# Reshaping a nanobody against a Dialister heavy-metal-associated domain

The target is a heavy-metal-associated domain-containing protein from Dialister, possibly a single domain of it: MDYQRVSIKGMGCENCEKKIRAAFEALPGVKEVTASHETGVAEVFLEAGVPEKTEGMYEKALSGIEGYEVTGVEE

The starting binder is a nanobody, numbered sequentially rather than by an antibody scheme: QLQLVESGGGLVQAGGSMRLSCAASGSISDSLFGWHRQAPGKQRELVAAIYDDILIYDDSVKGRFTISRDNTKNTVYLQMNSLKVEDTAVYYCARRRRIGGEVYKYWGQGTQVTVSS

Here is the predicted structure of the unmutated complex.
Amino acid sequence: MDYQRVSIKGMGCENCEKKIRAAFEALPGVKEVTASHETGVAEVFLEAGVPEKTEGMYEKALSGIEGYEVTGVEE
Amino acid sequence: QLQLVESGGGLVQAGGSMRLSCAASGSISDSLFGWHRQAPGKQRELVAAIYDDILIYDDSVKGRFTISRDNTKNTVYLQMNSLKVEDTAVYYCARRRRIGGEVYKYWGQGTQVTVSS
């Protein structure tokens, strides 16, 4: 299962989780997203054959919703 | 029944405005809608998205483009102001919907937007 772990500063509540999921789910090639304000991590599951996204791509996705910053991406 | 029909594209001079529409057959209130664009030789990129009261914009269009929806007409709009030649692309409407735990994605056929200098 191909997914990336995206660390996010500013995700402090369940409504923040909803915003993060919406922002990432809108990206091309994203199958599903989980987000947890308790850990500050979103798990992004990619469709088969989709290349891993860069930290900059995730930060760009979040730029439209105020108050969040990507602090890291792990595979 | 869940087909998406884009309209409103065409030719416009730089600095001009244009409104795109994406009509869906059925209620749109539980779906994520996105406008994407693809210029020749480039990858399709997200321009704007709307889900519930959440609005998402790419930095390159922030302040110039507005995404909105009308639930009574089951239509999503993209208002494009202060258009630049760089906005030239085919614009696609996309819908993401979850039914019974399964995620379904729908794309329109695309509408050409051409911005001339």
């Amino acid at each position: 299962m191909d997914y990336q772990r995206v660390s996010i500063k500013g995700m402090g509540c369940e409504n923040c989780e909803k915003k993060i999921r919406a922002a990432f789910e809108a990206l091309p090639g994203v199958k599903e997203v989980t987000a947890s304000h308790e850990t500050g991590v979103a798990e992004v599951f990619l469709e088969a054959g989709v290349p891993e996204k860069t930290e900059g791509m995730y930060e760009k996705a979040l730029s439209g919703i105020e108050g969040y910053e990507v602090t890291g991406v792990e595979e | 029944q869940l087909q998406l029909v884009e309209s409103g594209g065409g030719l416009v001079q730089a600095g001009g405005s244009m409104r795109l529409s994406c009509a869906a057959s059925g209620s749109i209130s539980d779906s994520l809608f996105g406008w994407h664009r693809q210029a020749p030789g480039k990858q399709r990129e997200l321009v704007a998205a709307i889900y519930d009261d959440i609005l998402i914009y790419d930095d390159s269009v922030k302040g110039r483009f507005t995404i909105s929806r009308d639930n009574t007409k089951n239509t999503v709009y993209l208002q494009m102001n202060s258009l630049k030649v760089e906005d030239t692309a085919v614009y696609y409407c996309a819908r993401r919907r979850r039914i019974g735990g399964e995620v379904y994605k729908y794309w329109g056929q695309g509408t050409q937007v051409t911005v001339s200098s």

Every structure and outcome here is a prediction, and none rests on a binding measurement.

## CDR2 and the middle of CDR3

What does the substitution I99V, in the binder's CDR3, do to the starting design? It ranks about the same, so the starting design remains the current lead. Neither isoleucine nor the slightly smaller valine keeps a lasting contact with the target, which probably explains why removing a methyl group matters so little.

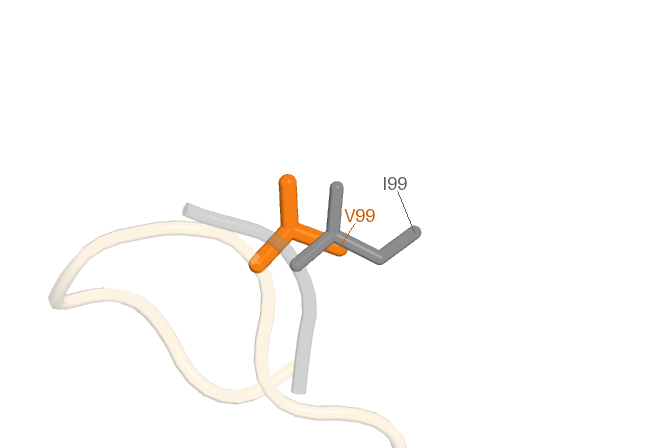
I99V, with the old side chain in gray and the new in orange; target residues, blue in these close-ups, are too distant to appear here. In every panel, a dashed line is a polar contact in that particular model; the discussion ignores those that don't recur across predictions.

How does the design respond to I56E in CDR2? It ranks far worse, and isoleucine stays. Binder Ile56 rests against Ala22 and Ala23 on a target helix, whereas the glutamate variant cannot be placed on the target with confidence. A likely reason is that alanines offer a carboxylate nothing to replace the water it would shed on burial.

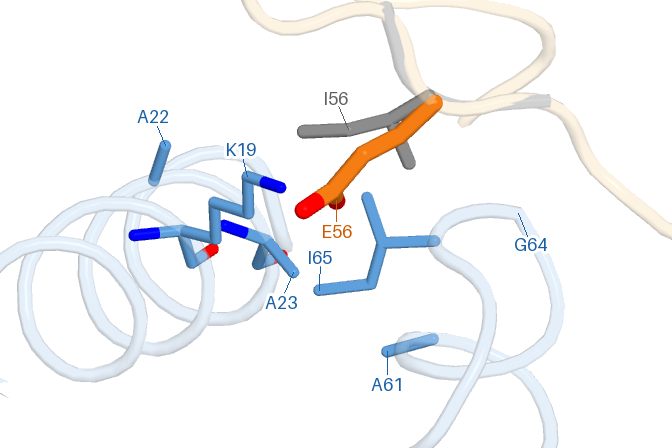
I56E laid onto the earlier design's pose, with target Lys19, Ala22, Ala23, Ala61, Gly64 and Ile65.

What happens when D52F exchanges a CDR2 charge for an aromatic ring? The variant comes out about level, and the current lead is unchanged. Binder Asp52 lies against target Lys18 and forms a salt bridge with it, while Phe52 finds no stable partner. That bridge appears dispensable, perhaps because water competes well for both charges.

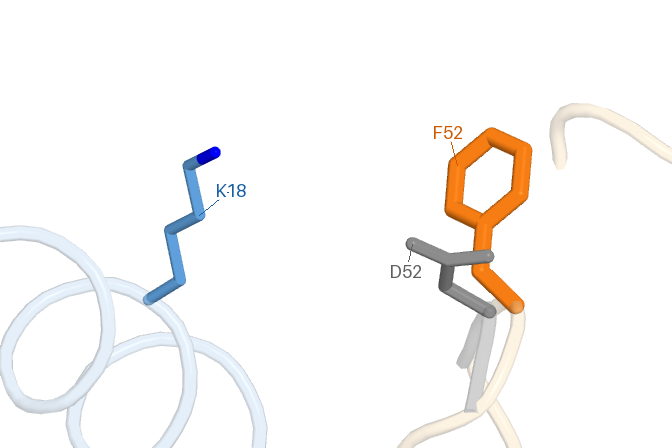
D52F beside target Lys18.

Does D58E, which lengthens a CDR2 acid by one carbon, make a difference? It comes out behind in the prediction and is dropped. Binder Asp58 forms a salt bridge with target Lys60, and Glu58 keeps the bridge while also leaning against the lysine. These contacts do not explain the decline.

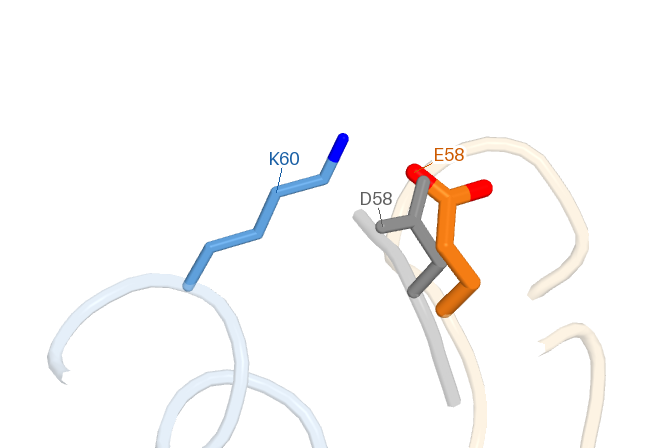
D58E beside target Lys60.

How do Y51L and Y57W fare together in CDR2? The pair ranks worse, and neither is kept. Binder Leu51 meets target Lys18 and Ala22 as Tyr51 does, while position 57 goes from grazing target Gly64 to grazing Ser63. Nearby, binder Leu32 gains contact with target Glu25, but binder Asp52 and Ile54 lose their packing against target Lys18 and Ala22, respectively. The fit along the helix may be poorer, though neither substitution can be blamed individually.

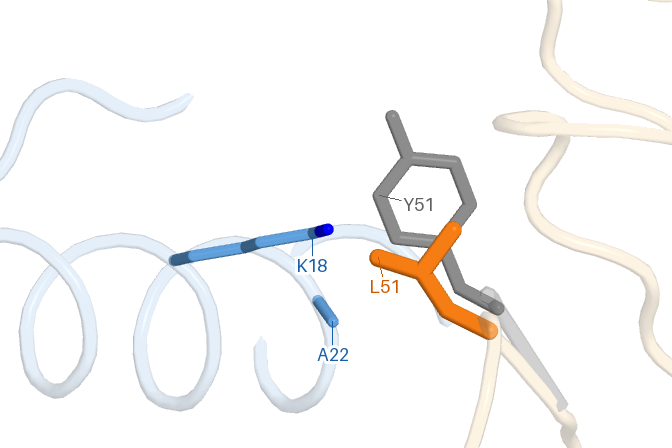
Y51L with target Lys18 and Ala22.

What comes of combining I56M and D58Y in the same region? This design ranks better and becomes the current lead. Binder Met56 keeps isoleucine's contacts with target Ala22 and Ala23 and also reaches Gly64 and Ile65. Binder Tyr58 gives up the aspartate's bridge to target Lys60 and lies against Ala61 and Gly64.

Elsewhere, binder Tyr57 gains a backbone-to-backbone hydrogen bond with target Gly64, binder Asp53 a salt bridge with target Lys18, and binder Leu32 contact with target Glu25. Binder His36 leaves target Pro28, and binder Asp59 loses its hydrogen bond to target Ser63. A flexible nonpolar chain and a flat ring plausibly cover this alanine- and glycine-rich surface more fully, but the credit belongs to the pair.

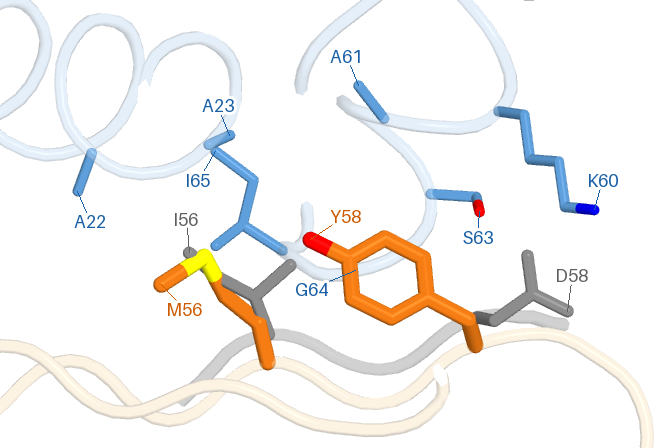
I56M and D58Y among target Ala22, Ala23, Lys60, Ala61, Ser63, Gly64 and Ile65.

What does I99V do in the CDR3 of this new lead? The ranking again holds about steady, and Ile99 stays. Neither side chain engages the target consistently. The salt bridge from binder Arg98 to target Glu25 disappears, which suggests that it contributes little.

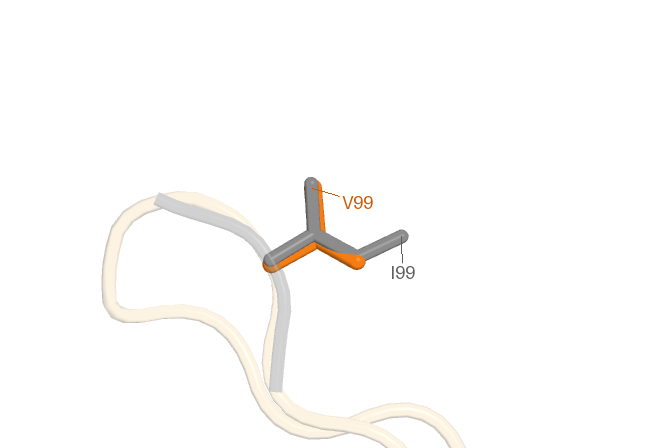
I99V, with no target residue near enough to be drawn.

How does a ring at CDR2 position 54, through I54F, affect the design? It falls far behind in the prediction, so Ile54 is retained. Both side chains touch target Lys18 and Lys19, but their surroundings differ. Binder Leu32 loses target Ala22, and target Lys18 loses both its packing with binder Asp52 and its bridge to binder Asp53. The bulkier, rigid ring may shift the binder against the helix.

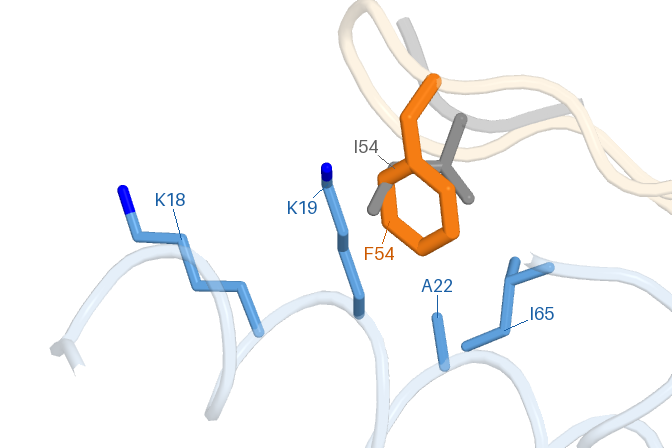
I54F with target Lys18, Lys19, Ala22 and Ile65.

What if D52G removes a CDR2 side chain altogether? The result is roughly a tie, and the current lead stands. Binder Gly52 lacks the aspartate's packing and salt bridge with target Lys18. The bridges from binder Asp53 to target Lys18 and from binder Arg98 to target Glu25 also go. Together with D52F, this round suggests that position 52 tolerates very different residues.

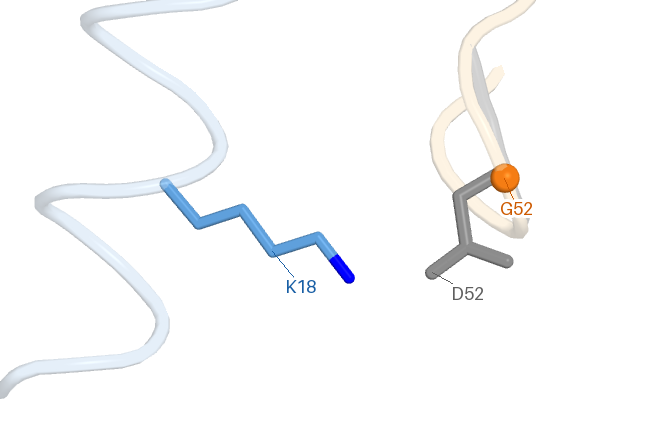
D52G beside target Lys18.

## Around target Glu25, Val30 and Lys31

How does the charge-preserving CDR3 substitution R96K compare with the current lead? It ranks worse and is set aside. Binder Arg96 lies against target Glu25, forms a salt bridge with it, and hydrogen bonds to the backbone of Val30 and Lys31. Lys96 still touches target Glu25 and bonds to the backbone of Glu25 and Val30, but lacks the bridge and the Lys31 bond. Arginine's broad guanidinium group probably serves more partners at once than lysine's single amine can.

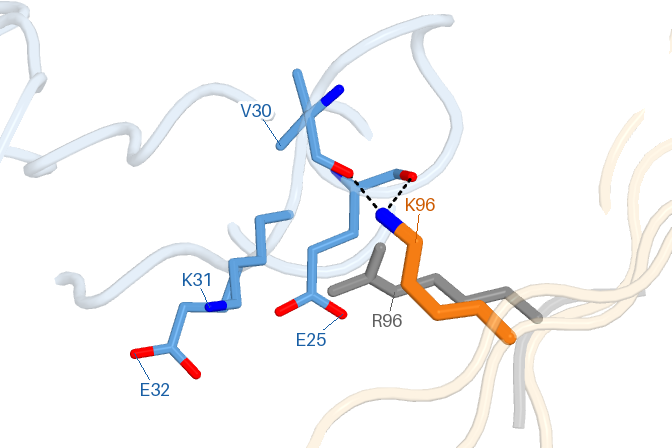
R96K with target Glu25, Val30, Lys31 and Glu32.

What is the effect of making Y51V and Y58R together in CDR2? The variant ranks far worse, and both tyrosines stay. In the current lead, binder Tyr51 covers target Ala22, and binder Tyr58 covers target Ala61 and Gly64. With valine and arginine, no reliable arrangement of the complex emerges. Lost coverage at 51 or a positive charge near target Lys60 could be responsible, but this round cannot separate them.

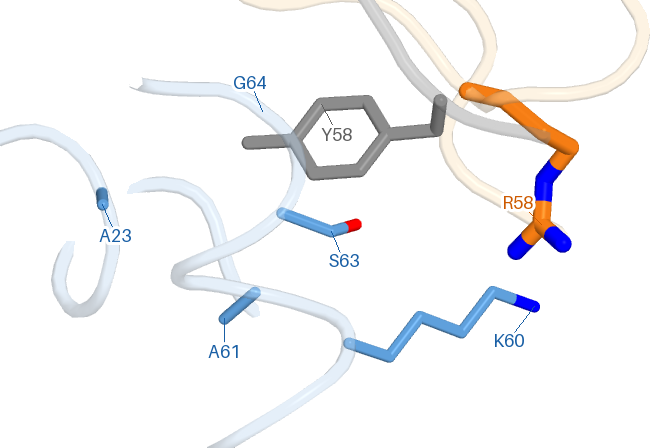
Y58R superimposed on the earlier design's pose, with target Ala23, Lys60, Ala61, Ser63 and Gly64.

Where does K105M, which removes a charge from CDR3, leave the design? It comes out ahead in the prediction and is carried forward. Binder Lys105 makes a salt bridge with target Glu47 and a hydrogen bond to the backbone of Val30, while Met105 has no persistent contact. Binder Val103 now settles against target Lys31, and binder Arg98 loses its bridge to target Glu25. The loop may sit more comfortably without the lysine, although the contacts alone do not clearly account for the gain.

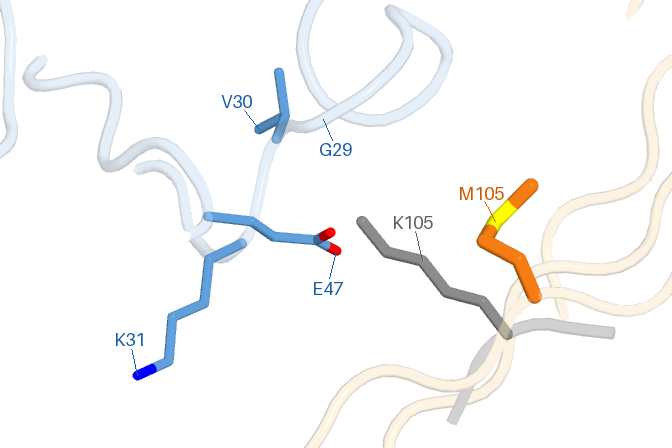
K105M with target Gly29, Val30, Lys31 and Glu47.

What follows when Y51K puts a positive charge into CDR2? The design ranks better and takes over as the current lead. Binder Lys51 keeps the tyrosine's contact with target Ala22 and adds a salt bridge to Glu25, while binder Asp52 lets go of target Lys18. Lysine seems to suit this site because its hydrocarbon stem can cover the alanine while its tip reaches the acid.

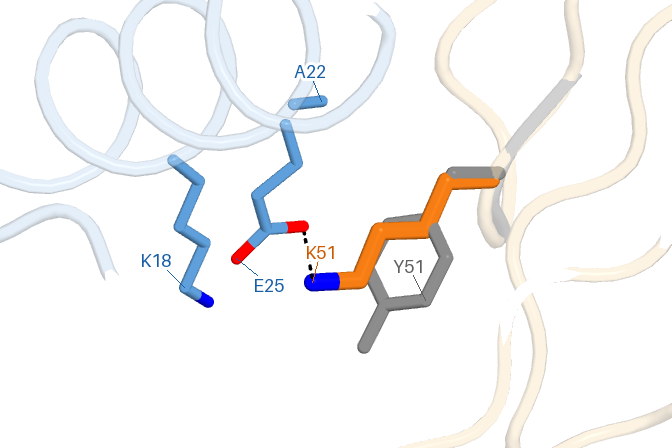
Y51K with target Lys18, Ala22 and Glu25.

How do K51W in CDR2 and V103Y in CDR3 perform as a pair? They come out far behind, and neither is adopted. In the current lead, binder Lys51 engages target Ala22 and Glu25, and binder Val103 rests on target Lys31. The variant has no dependable modelled position on the target. Tryptophan cannot form the salt bridge, and either larger side chain might crowd the interface, so the cause remains unresolved.

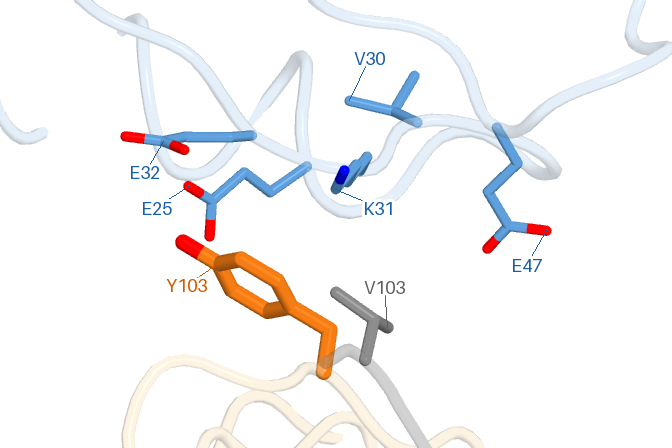
V103Y with target Glu25, Val30, Lys31, Glu32 and Glu47.

What if V103Y is paired with its CDR3 neighbor Y104E? This combination ranks far worse, leaving the current lead in place. Binder Tyr103 keeps valine's contact with target Lys31 and adds a hydrogen bond to Glu25, while position 104 has no lasting contact before or after. However, binder Arg96 loses its bridge to target Glu25, and binder Arg98 no longer lies against target Glu32. The tyrosine may compete for Glu25, or the new acid may disturb the loop. Both V103Y variants fare poorly, but neither tests it alone.

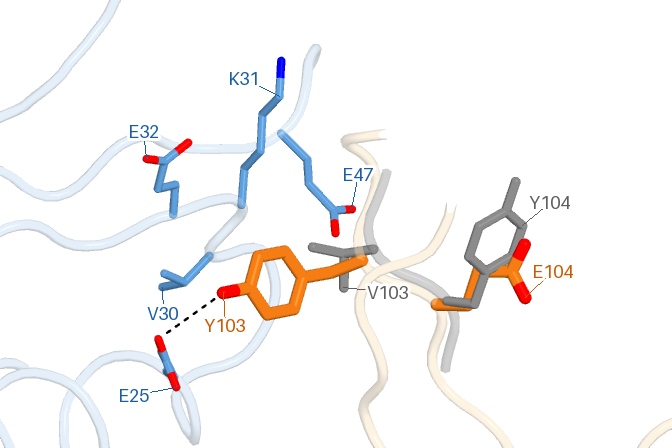
V103Y and Y104E with target Glu25, Val30, Lys31, Glu32 and Glu47.

## CDR1 and CDR2 along the target helices

What does L32Y do in CDR1? It puts the design far behind in the prediction, and leucine stays. Binder Leu32 sits against target Glu25 and Ala26. Tyr32 keeps both contacts and adds hydrogen bonds to the backbone of target Ala22 and Ala26, but the bridge from binder Arg96 to target Glu25 is lost. The ring may disrupt an arrangement worth more than the bonds it adds.

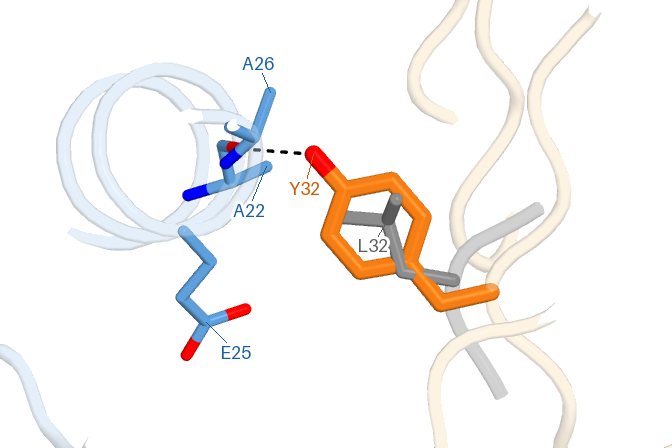
L32Y with target Ala22, Glu25 and Ala26.

How does the design fare with K51I and Y58D in CDR2? It ranks far worse, and the current lead is kept. Binder Lys51 contacts target Ala22 and Glu25, and binder Tyr58 covers target Ala61 and Gly64, but the variant yields no trustworthy placement. Isoleucine cannot pair with an acid, and the restored aspartate lacks a ring's broad surface. Either loss, or both, could explain the result.

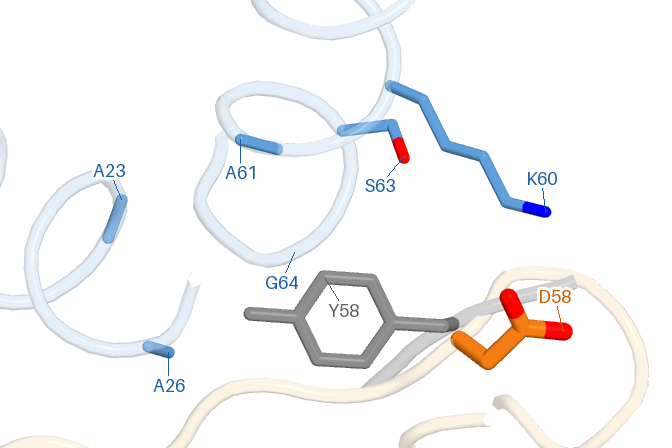
Y58D laid onto the earlier design's pose, with target Ala23, Ala26, Lys60, Ala61, Ser63 and Gly64.

## The whole interface

The best design overall carries Y51K, I56M, D58Y and K105M. It ranks far better than the start, and its interface is predicted with confidence.

Its sequence is: QLQLVESGGGLVQAGGSMRLSCAASGSISDSLFGWHRQAPGKQRELVAAIKDDILMYYDSVKGRFTISRDNTKNTVYLQMNSLKVEDTAVYYCARRRRIGGEVYMYWGQGTQVTVSS

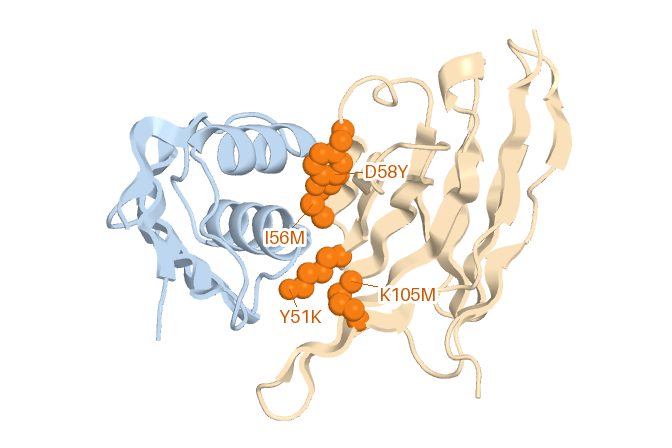
The final complex, with the target in pale blue, the binder in pale orange and the side chains that differ from the start as orange spheres.

On the target's helices, the predictions favor nonpolar cover of suitable shape: binder Leu32 against target Glu25 and Ala26, and binder Ile54 against target Lys18, Lys19 and Ala22. Binder Met56 and Tyr58, favored as a pair, cover target Ala22, Ala23, Ala61 and Gly64, with a backbone hydrogen bond from binder Tyr57 to target Gly64 between them.

Around target Glu25, they favor long, positively charged side chains: lysine at binder position 51 and arginine at 96, which also bonds to the target backbone. Methionine is preferred to lysine at binder position 105, with binder Val103 on target Lys31 and binder Arg98 paired with target Glu32. Binder positions 52 and 99 tolerate the substitutions tried.

The predictions argue against glutamate at binder position 56, aromatic bulk at 32 or 54, and changes that cost binder Arg96 its salt bridge, even when they bring new hydrogen bonds.